# Mutating a minibinder against transcription elongation factor SPT4

The binder covers an exposed strand edge on SPT4, a transcription elongation factor from fungi of the Dikarya, together with the nonpolar side chains that flank it, an acidic loop and the start of a helix.

The target sequence is: MSSRSERACMLCGIIQPMKSFIDYGCPNCESLLHYQYNDNKQVQDCTSPSFEGLVALGEDNKGSWVARWLRIDSFTAGLYAVKVNGKLPPSIIAELEEQNVIYRPRDGSAED

The starting minibinder, 64 residues long, is: DPRYGTLVLVPGVSEKSREEALRLLEKAEKFFKNVGVKELNVVVENDEELFRRAMEVRRRVLSR

Here is the predicted structure of the unmutated complex.
């Protein structure tokens, strides 16, 4: 695809154009990952242009076993990747653990 | 193969959630057409009408 504009967040899986991550951050992870416009490196490190599968997640999905299986049942409506190739940097993982957030990679290596 | 696509629709239980899923389906159609997938697997959670709409999208995506 010519645009290369879309990336998937490695933590929550949401798919957005790179510009949206830079300008507005991640609707699910901003308090944890701080994508803010002024730090393109964070977007480059914590989102991936390589992802597989699309999930169209509606609102009111708490009863969905599919959403629970994909670990997106607590997230905002939007498009999500089934698999995101790449892992968060170790320093970011350590910061998440300090906040009691256990990182489970979405690249197919995590236990389910 | 590298050209296999998967589309999963999780519309939720409300009419507004379903309408949002339909809008997202339109975005997904454009995405898969741009990638040029040769196969598209479709999964729709418990919504027969949405499944029919998604299969129409699959047909359009694969027809090119």
């Amino acid at each position: 695809m010519s645009s290369r504009s879309e990336r998937a967040c490695m933590l929550c899986g949401i798919i957005q154009p790179m510009k949206s991550f830079i300008d507005y951050g991640c609707p699910n992870c901003e308090s944890l990952l701080h994508y803010q416009y002024n730090d393109n490196k964070q977007v480059q490190d914590c989102t991936s242009p390589s992802f597989e599968g699309l999930v169209a997640l509606g609102e009111d999905n708490k009863g969905s076993w599919v959403a629970r299986w994909l670990r997106i049942d607590s997230f905002t409506a939007g498009l999500y990747a089934v698999k995101v190739n790449g892992k968060l940097p170790p320093s970011i993982i350590a910061e998440l653990e300090e906040q009691n957030v256990i990182y489970r990679p979405r690249d197919g290596s995590a236990e389910d | 193969d590298p050209r296999y696509g998967t589309l999963v629709l999780v519309p939720g239980v409300s009419e507004k959630s379903r309408e949002e899923a339909l809008r997202l389906l339109e975005k997904a159609e454009k995405f898969f057409k741009n990638v040029g997938v040769k196969e598209l697997n479709v999964v729709v959670e418990n919504d027969e009408e949405l499944f029919r709409r998604a299969m129409e999208v699959r047909r359009r995506v694969l027809s090119r």

Binder residues T6, V8 and V10 pair with the strand edge through backbone hydrogen bonds to target L54, A56 and G58. The binder's first helix lies alongside, setting L24, F31 and F32 against the target, while binder E45 reaches target S64, W65 and V66.

All structures and binding changes here are computed by a predictive model, not measured. Each design is compared with the parent sequence, meaning the best design so far.

## Design 1: F31M

The binder is altered by F31M, and its predicted grip on the target tightens greatly. Both the old ring and the new methionine reach from the first helix to target F51 and L54. Nearby, binder A28 gains contact with target L54, although binder L7 loses it. The flexible methionine may fit this nonpolar patch better than a rigid ring does. F31M is carried forward.

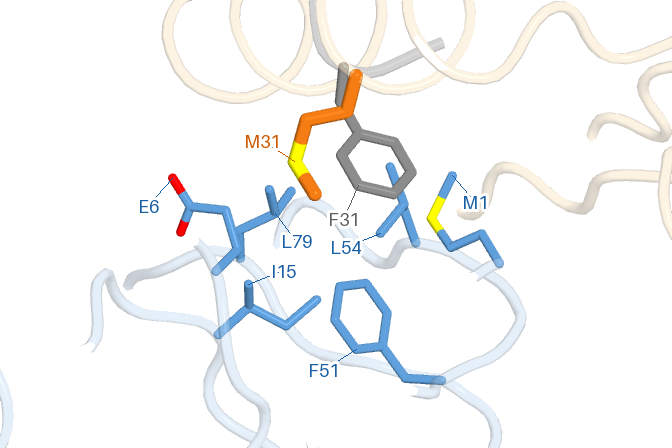
F31M beside target F51 and L54, with the old side chain gray, the new one orange and target residues blue. Only one of the repeated predictions is pictured each time, with dashes for its possible hydrogen bonds; the text follows the consensus of the predictions, so the two can differ.

## Design 2: G12Y

Think of G12Y as a large downgrade to predicted binding. The glycine, in the loop after the binder's first strand, only grazes target E59, D60 and N61. Tyrosine finds target L57 and G58, but hydrogen bonds are lost from binder V13 to target D60 and from binder S17 to target E59. The loop probably needs glycine's small size or backbone freedom to hold its neighbors in place.

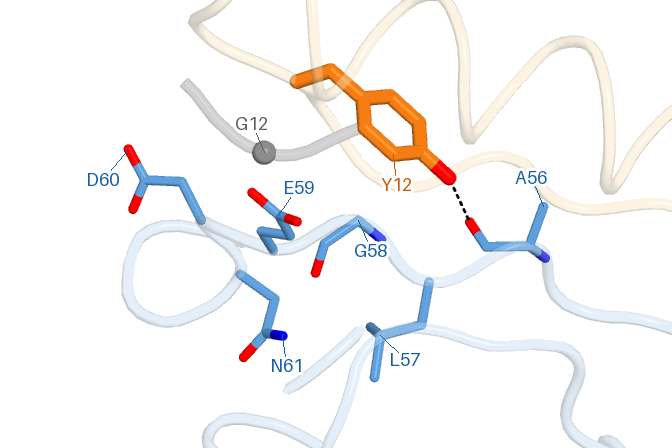
G12Y with target residues A56 through N61.

## Design 3: L24F and E45M

Set against the parent sequence, the design with L24F and E45M is predicted to bind far more weakly. In the parent, binder L24 rests on target A56 and G78, and binder E45 hydrogen-bonds to target S64 and the backbone of W65. The mutant cannot be placed reliably on the target, so its contacts offer no explanation, and neither mutation can be blamed alone.

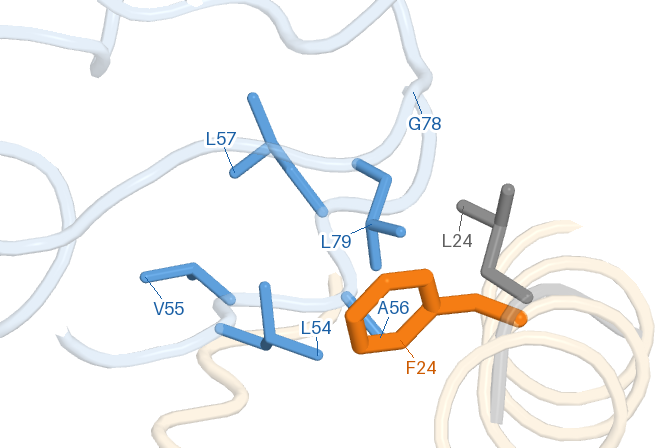
L24F, laid onto the parent's pose, near target A56, G78 and L79.

## Design 4: F32V

The mutation F32V greatly loosens the binder's modelled grip. From the first helix, phenylalanine spans target M1 and L54, whereas valine scarcely reaches L54. Binder A28 also loses its contact with that leucine. Valine is apparently too short to cover the patch, and its branching suits a helix less well.

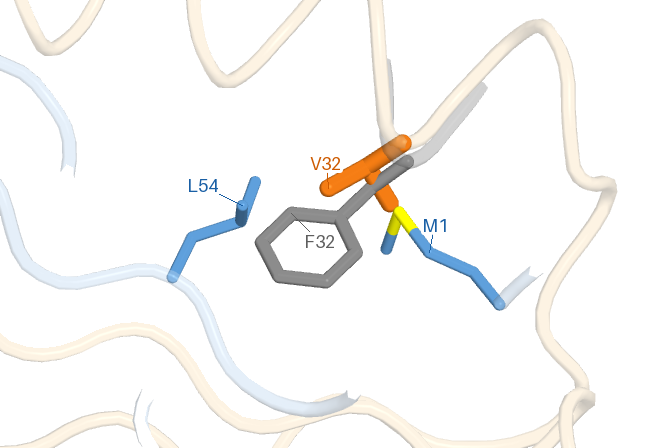
F32V with target M1 and L54.

## Design 5: E45F

E45F amounts to a large downgrade in expected binding. From this binder loop, phenylalanine still lies against target W65 and V66, but it cannot make glutamate's hydrogen bonds to target S64 and the W65 backbone. The start of a helix exposes backbone NH groups that suit a carboxylate, and nonpolar contact seems a poor substitute.

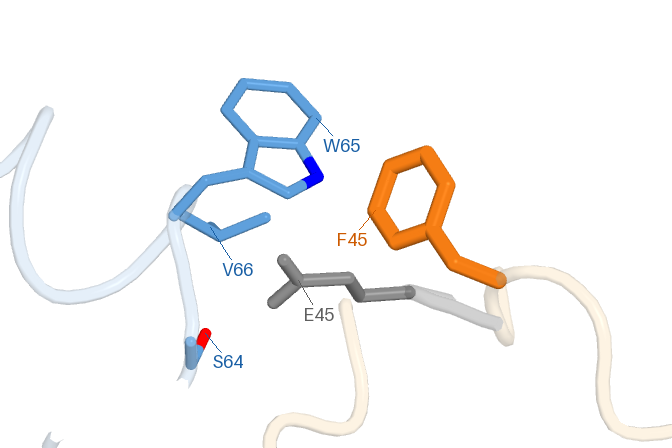
E45F with target S64, W65 and V66.

## Design 6: L24D

So, L24D versus the parent sequence: the mutant is predicted to bind far more weakly. Aspartate keeps leucine's contact with target A56 but loses target G78. The likely cost is that of shielding a charge from water on a surface that offers it no partner.

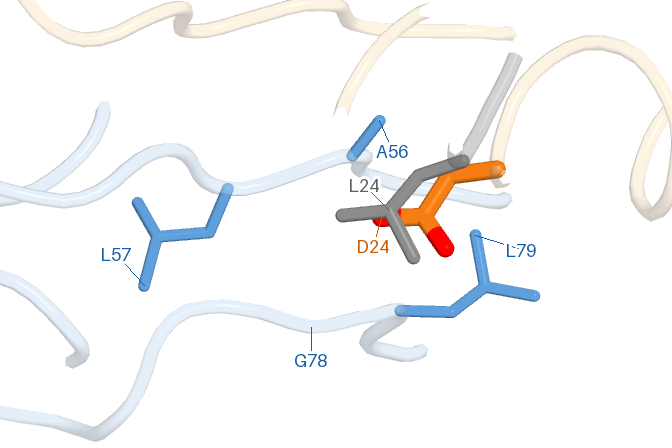
L24D near target A56, G78 and L79.

## Design 7: T6Y

The binder's first strand is altered by T6Y, and its computed grip becomes far looser. Both residues make the backbone hydrogen bond to target L54, so the local contacts do not explain the result. Elsewhere, binder V13, A28 and E45 each lose some contact, which suggests that the bulky ring may shift the binder's seating.

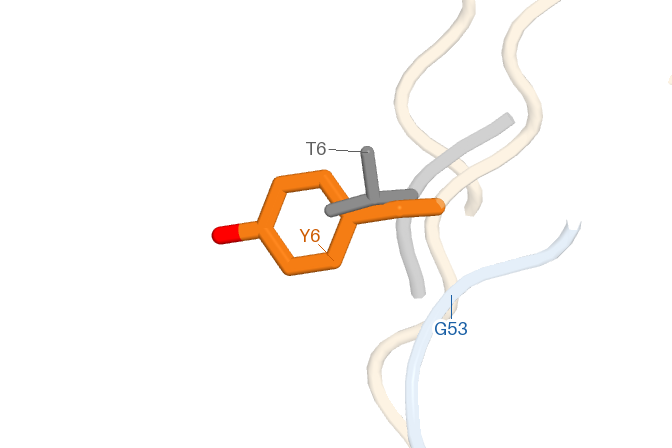
T6Y beside target G53.

## Design 8: E45G

Think of E45G as a severe downgrade to modelled binding. Glycine keeps no lasting contact with the target, giving up both the hydrogen bonds and the packing around target S64, W65 and V66. Since a large nonpolar side chain and no side chain both fare badly, glutamate's polar chemistry appears to be what matters.

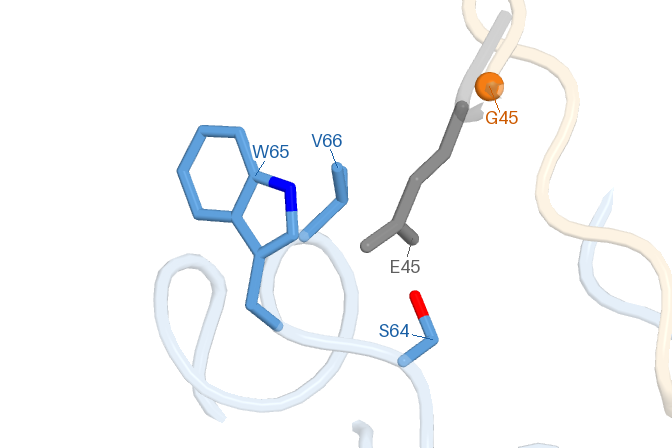
E45G with target S64, W65 and V66.

## Design 9: V8I

Compared with the parent sequence, the V8I design is predicted to bind more tightly. This strand residue keeps its backbone hydrogen bonds to target L54 and A56 and still rests on target V55. Elsewhere, binder S17 gains a hydrogen bond to the backbone of target D60 and binder L24 regains target L79, though some other packing is lost. The extra carbon may fill space beside the strand and subtly reseat the binder. V8I joins F31M in the parent sequence.

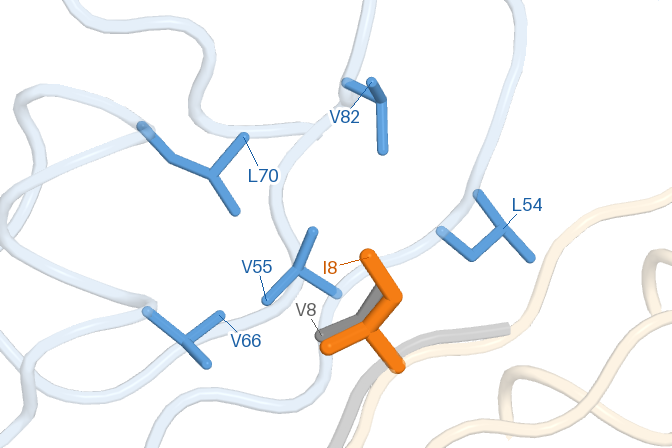
V8I among target L54, V55, V66, L70 and V82.

## Design 10: S17K and A21P

Together, S17K and A21P greatly loosen the predicted grip. Binder S17 hydrogen-bonds to the backbone of target E59 and D60, and lysine trades these bonds for a salt bridge with D60. Binder A21 only brushes target A56, while proline meets target G58. Either the lost hydrogen bonds or proline's strain on the helix could be responsible.

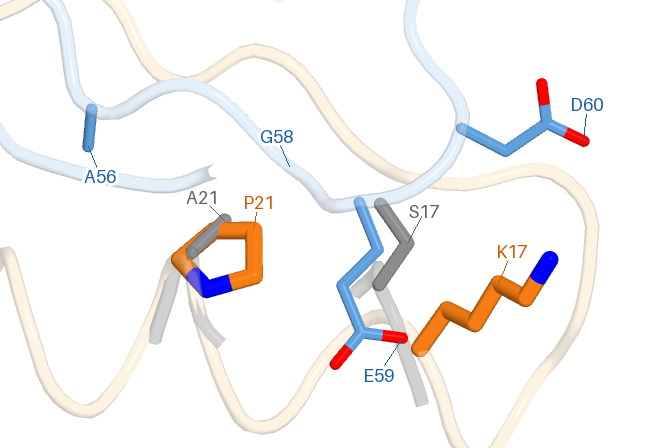
S17K and A21P with target A56, G58, E59 and D60.

## Design 11: G12K and E20H

The pair G12K and E20H is a large downgrade to computed binding. In the parent, binder G12 makes little contact, and binder E20 hydrogen-bonds to the backbone of target E59 despite their like charges. Easing that repulsion looks attractive, but the mutant has no dependable modelled position on the target. Losing the glycine is a plausible cause, given G12Y, although the two mutations are not separated.

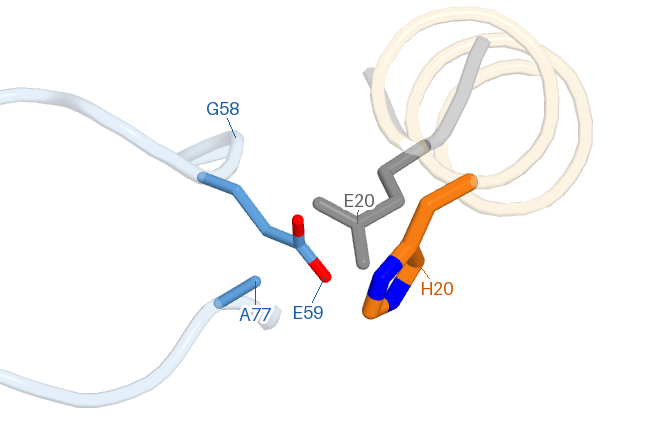
E20H near target G58, E59 and A77.

## Design 12: L9V and V13K

So, L9V with V13K versus the parent sequence: the mutant is expected to bind more tightly. On the binder strand, valine settles against target A56, which leucine hardly touches in the parent. In the binder loop, lysine loses valine's packing on target D60 but retains a backbone hydrogen bond to it, and binder S14 gains one too. A positive charge may also suit this acidic region, but neither mutation can take sole credit. Both are carried forward.

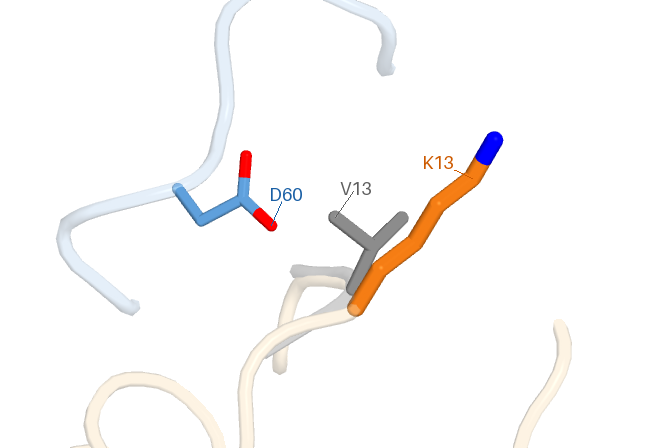
V13K beside target D60.

## Design 13: S17N

The binder is altered by S17N, and its predicted grip loosens. Asparagine keeps the hydrogen bond to the backbone of target E59 and lies against G58 and E59. However, binder positions 13, 14 and 17 all lose their hydrogen bonds to target D60. The smaller serine probably lets the two loops fit together more closely.

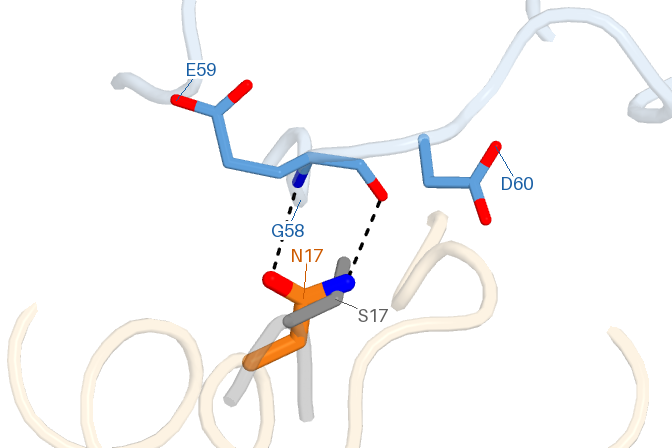
S17N with target G58, E59 and D60.

## Design 14: V35F

Think of V35F as roughly neutral for predicted binding. Valine, on the first helix, touches target M1, and phenylalanine adds target S3 and F51. Extra contact near a presumably mobile chain end may be worth little. The parent sequence is retained.

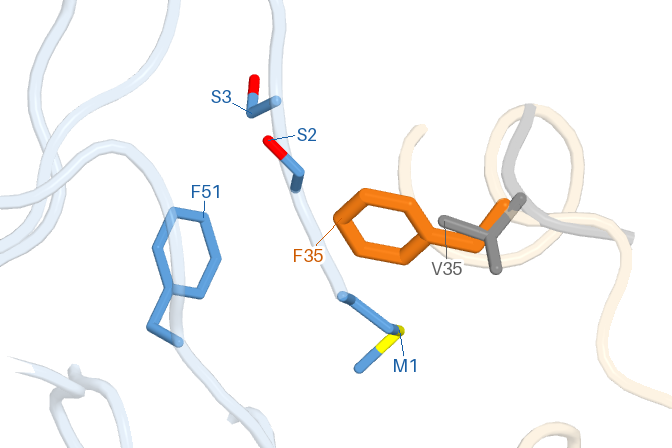
V35F with target M1, S2, S3 and F51.

## Design 15: Y4I and V35A

The design with Y4I and V35A is predicted to bind about as well as the parent sequence. Neither residue at binder position 4 engages the target steadily, and alanine at 35 still reaches target M1. Both positions appear tolerant, and neither mutation is kept.

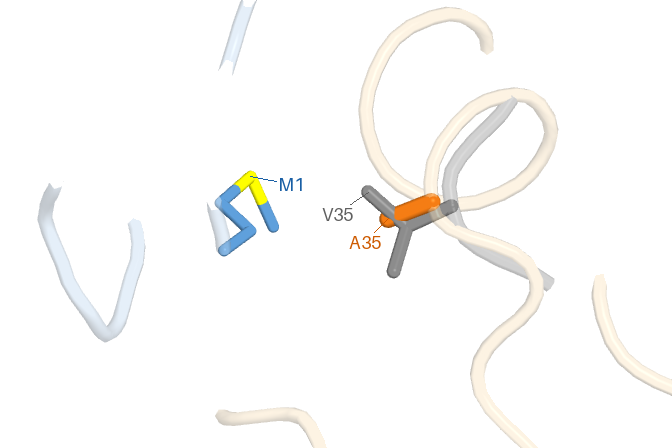
V35A beside target M1.

## Design 16: T6S

The mutation T6S leaves the modelled grip about as it was. Serine preserves the strand's backbone hydrogen bond to target L54. Taken with T6Y, this suggests that threonine's methyl group is dispensable but that a bulky ring is unwelcome. The parent sequence keeps T6.

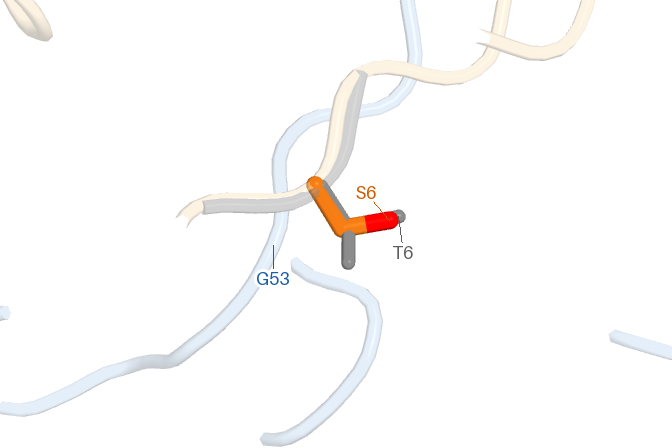
T6S beside target G53.

## F31M, V8I, L9V and V13K together

The best design overall carries these four mutations. Its interface is modelled with confidence, and it is predicted to bind far better than the starting minibinder.

Its sequence is: DPRYGTLIVVPGKSEKSREEALRLLEKAEKMFKNVGVKELNVVVENDEELFRRAMEVRRRVLSR

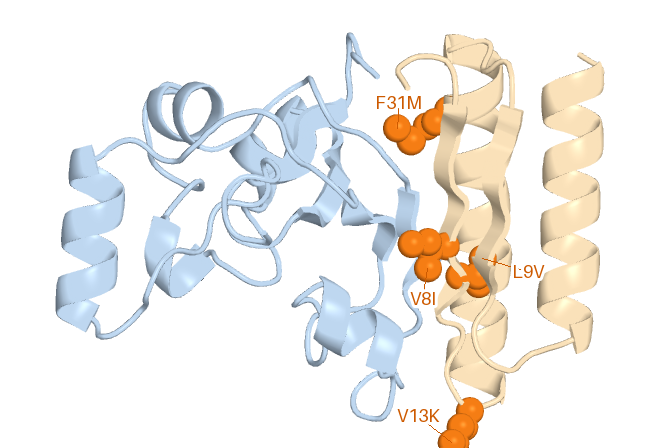
The whole final complex, with the target pale blue, the binder pale orange and side chains that differ from the start as orange spheres.

## What SPT4 wants from a binder

The predictions favor a binder strand paired with the backbone of target L54, A56 and G58, with a small residue at binder position 6, isoleucine at 8 and valine at 10, as in every design. Beside it, they favor a nonpolar helix face, with binder L24 over target A56, G78 and L79, flexible binder M31 on target F51 and L54, and large binder F32 on target M1 and L54.

At the target's acidic loop, they favor binder G12 and a small hydrogen-bonding serine at 17, with lysine at 13 supported only in combination with valine at 9. At the start of the target helix, they favor binder E45 and its hydrogen bonds. Binder positions 4 and 35 tolerate the changes tried. The predictions argue against bulk at binder positions 6 and 12, a longer side chain at 17, a negative charge at 24, a short side chain at 32 and loss of the carboxylate at 45.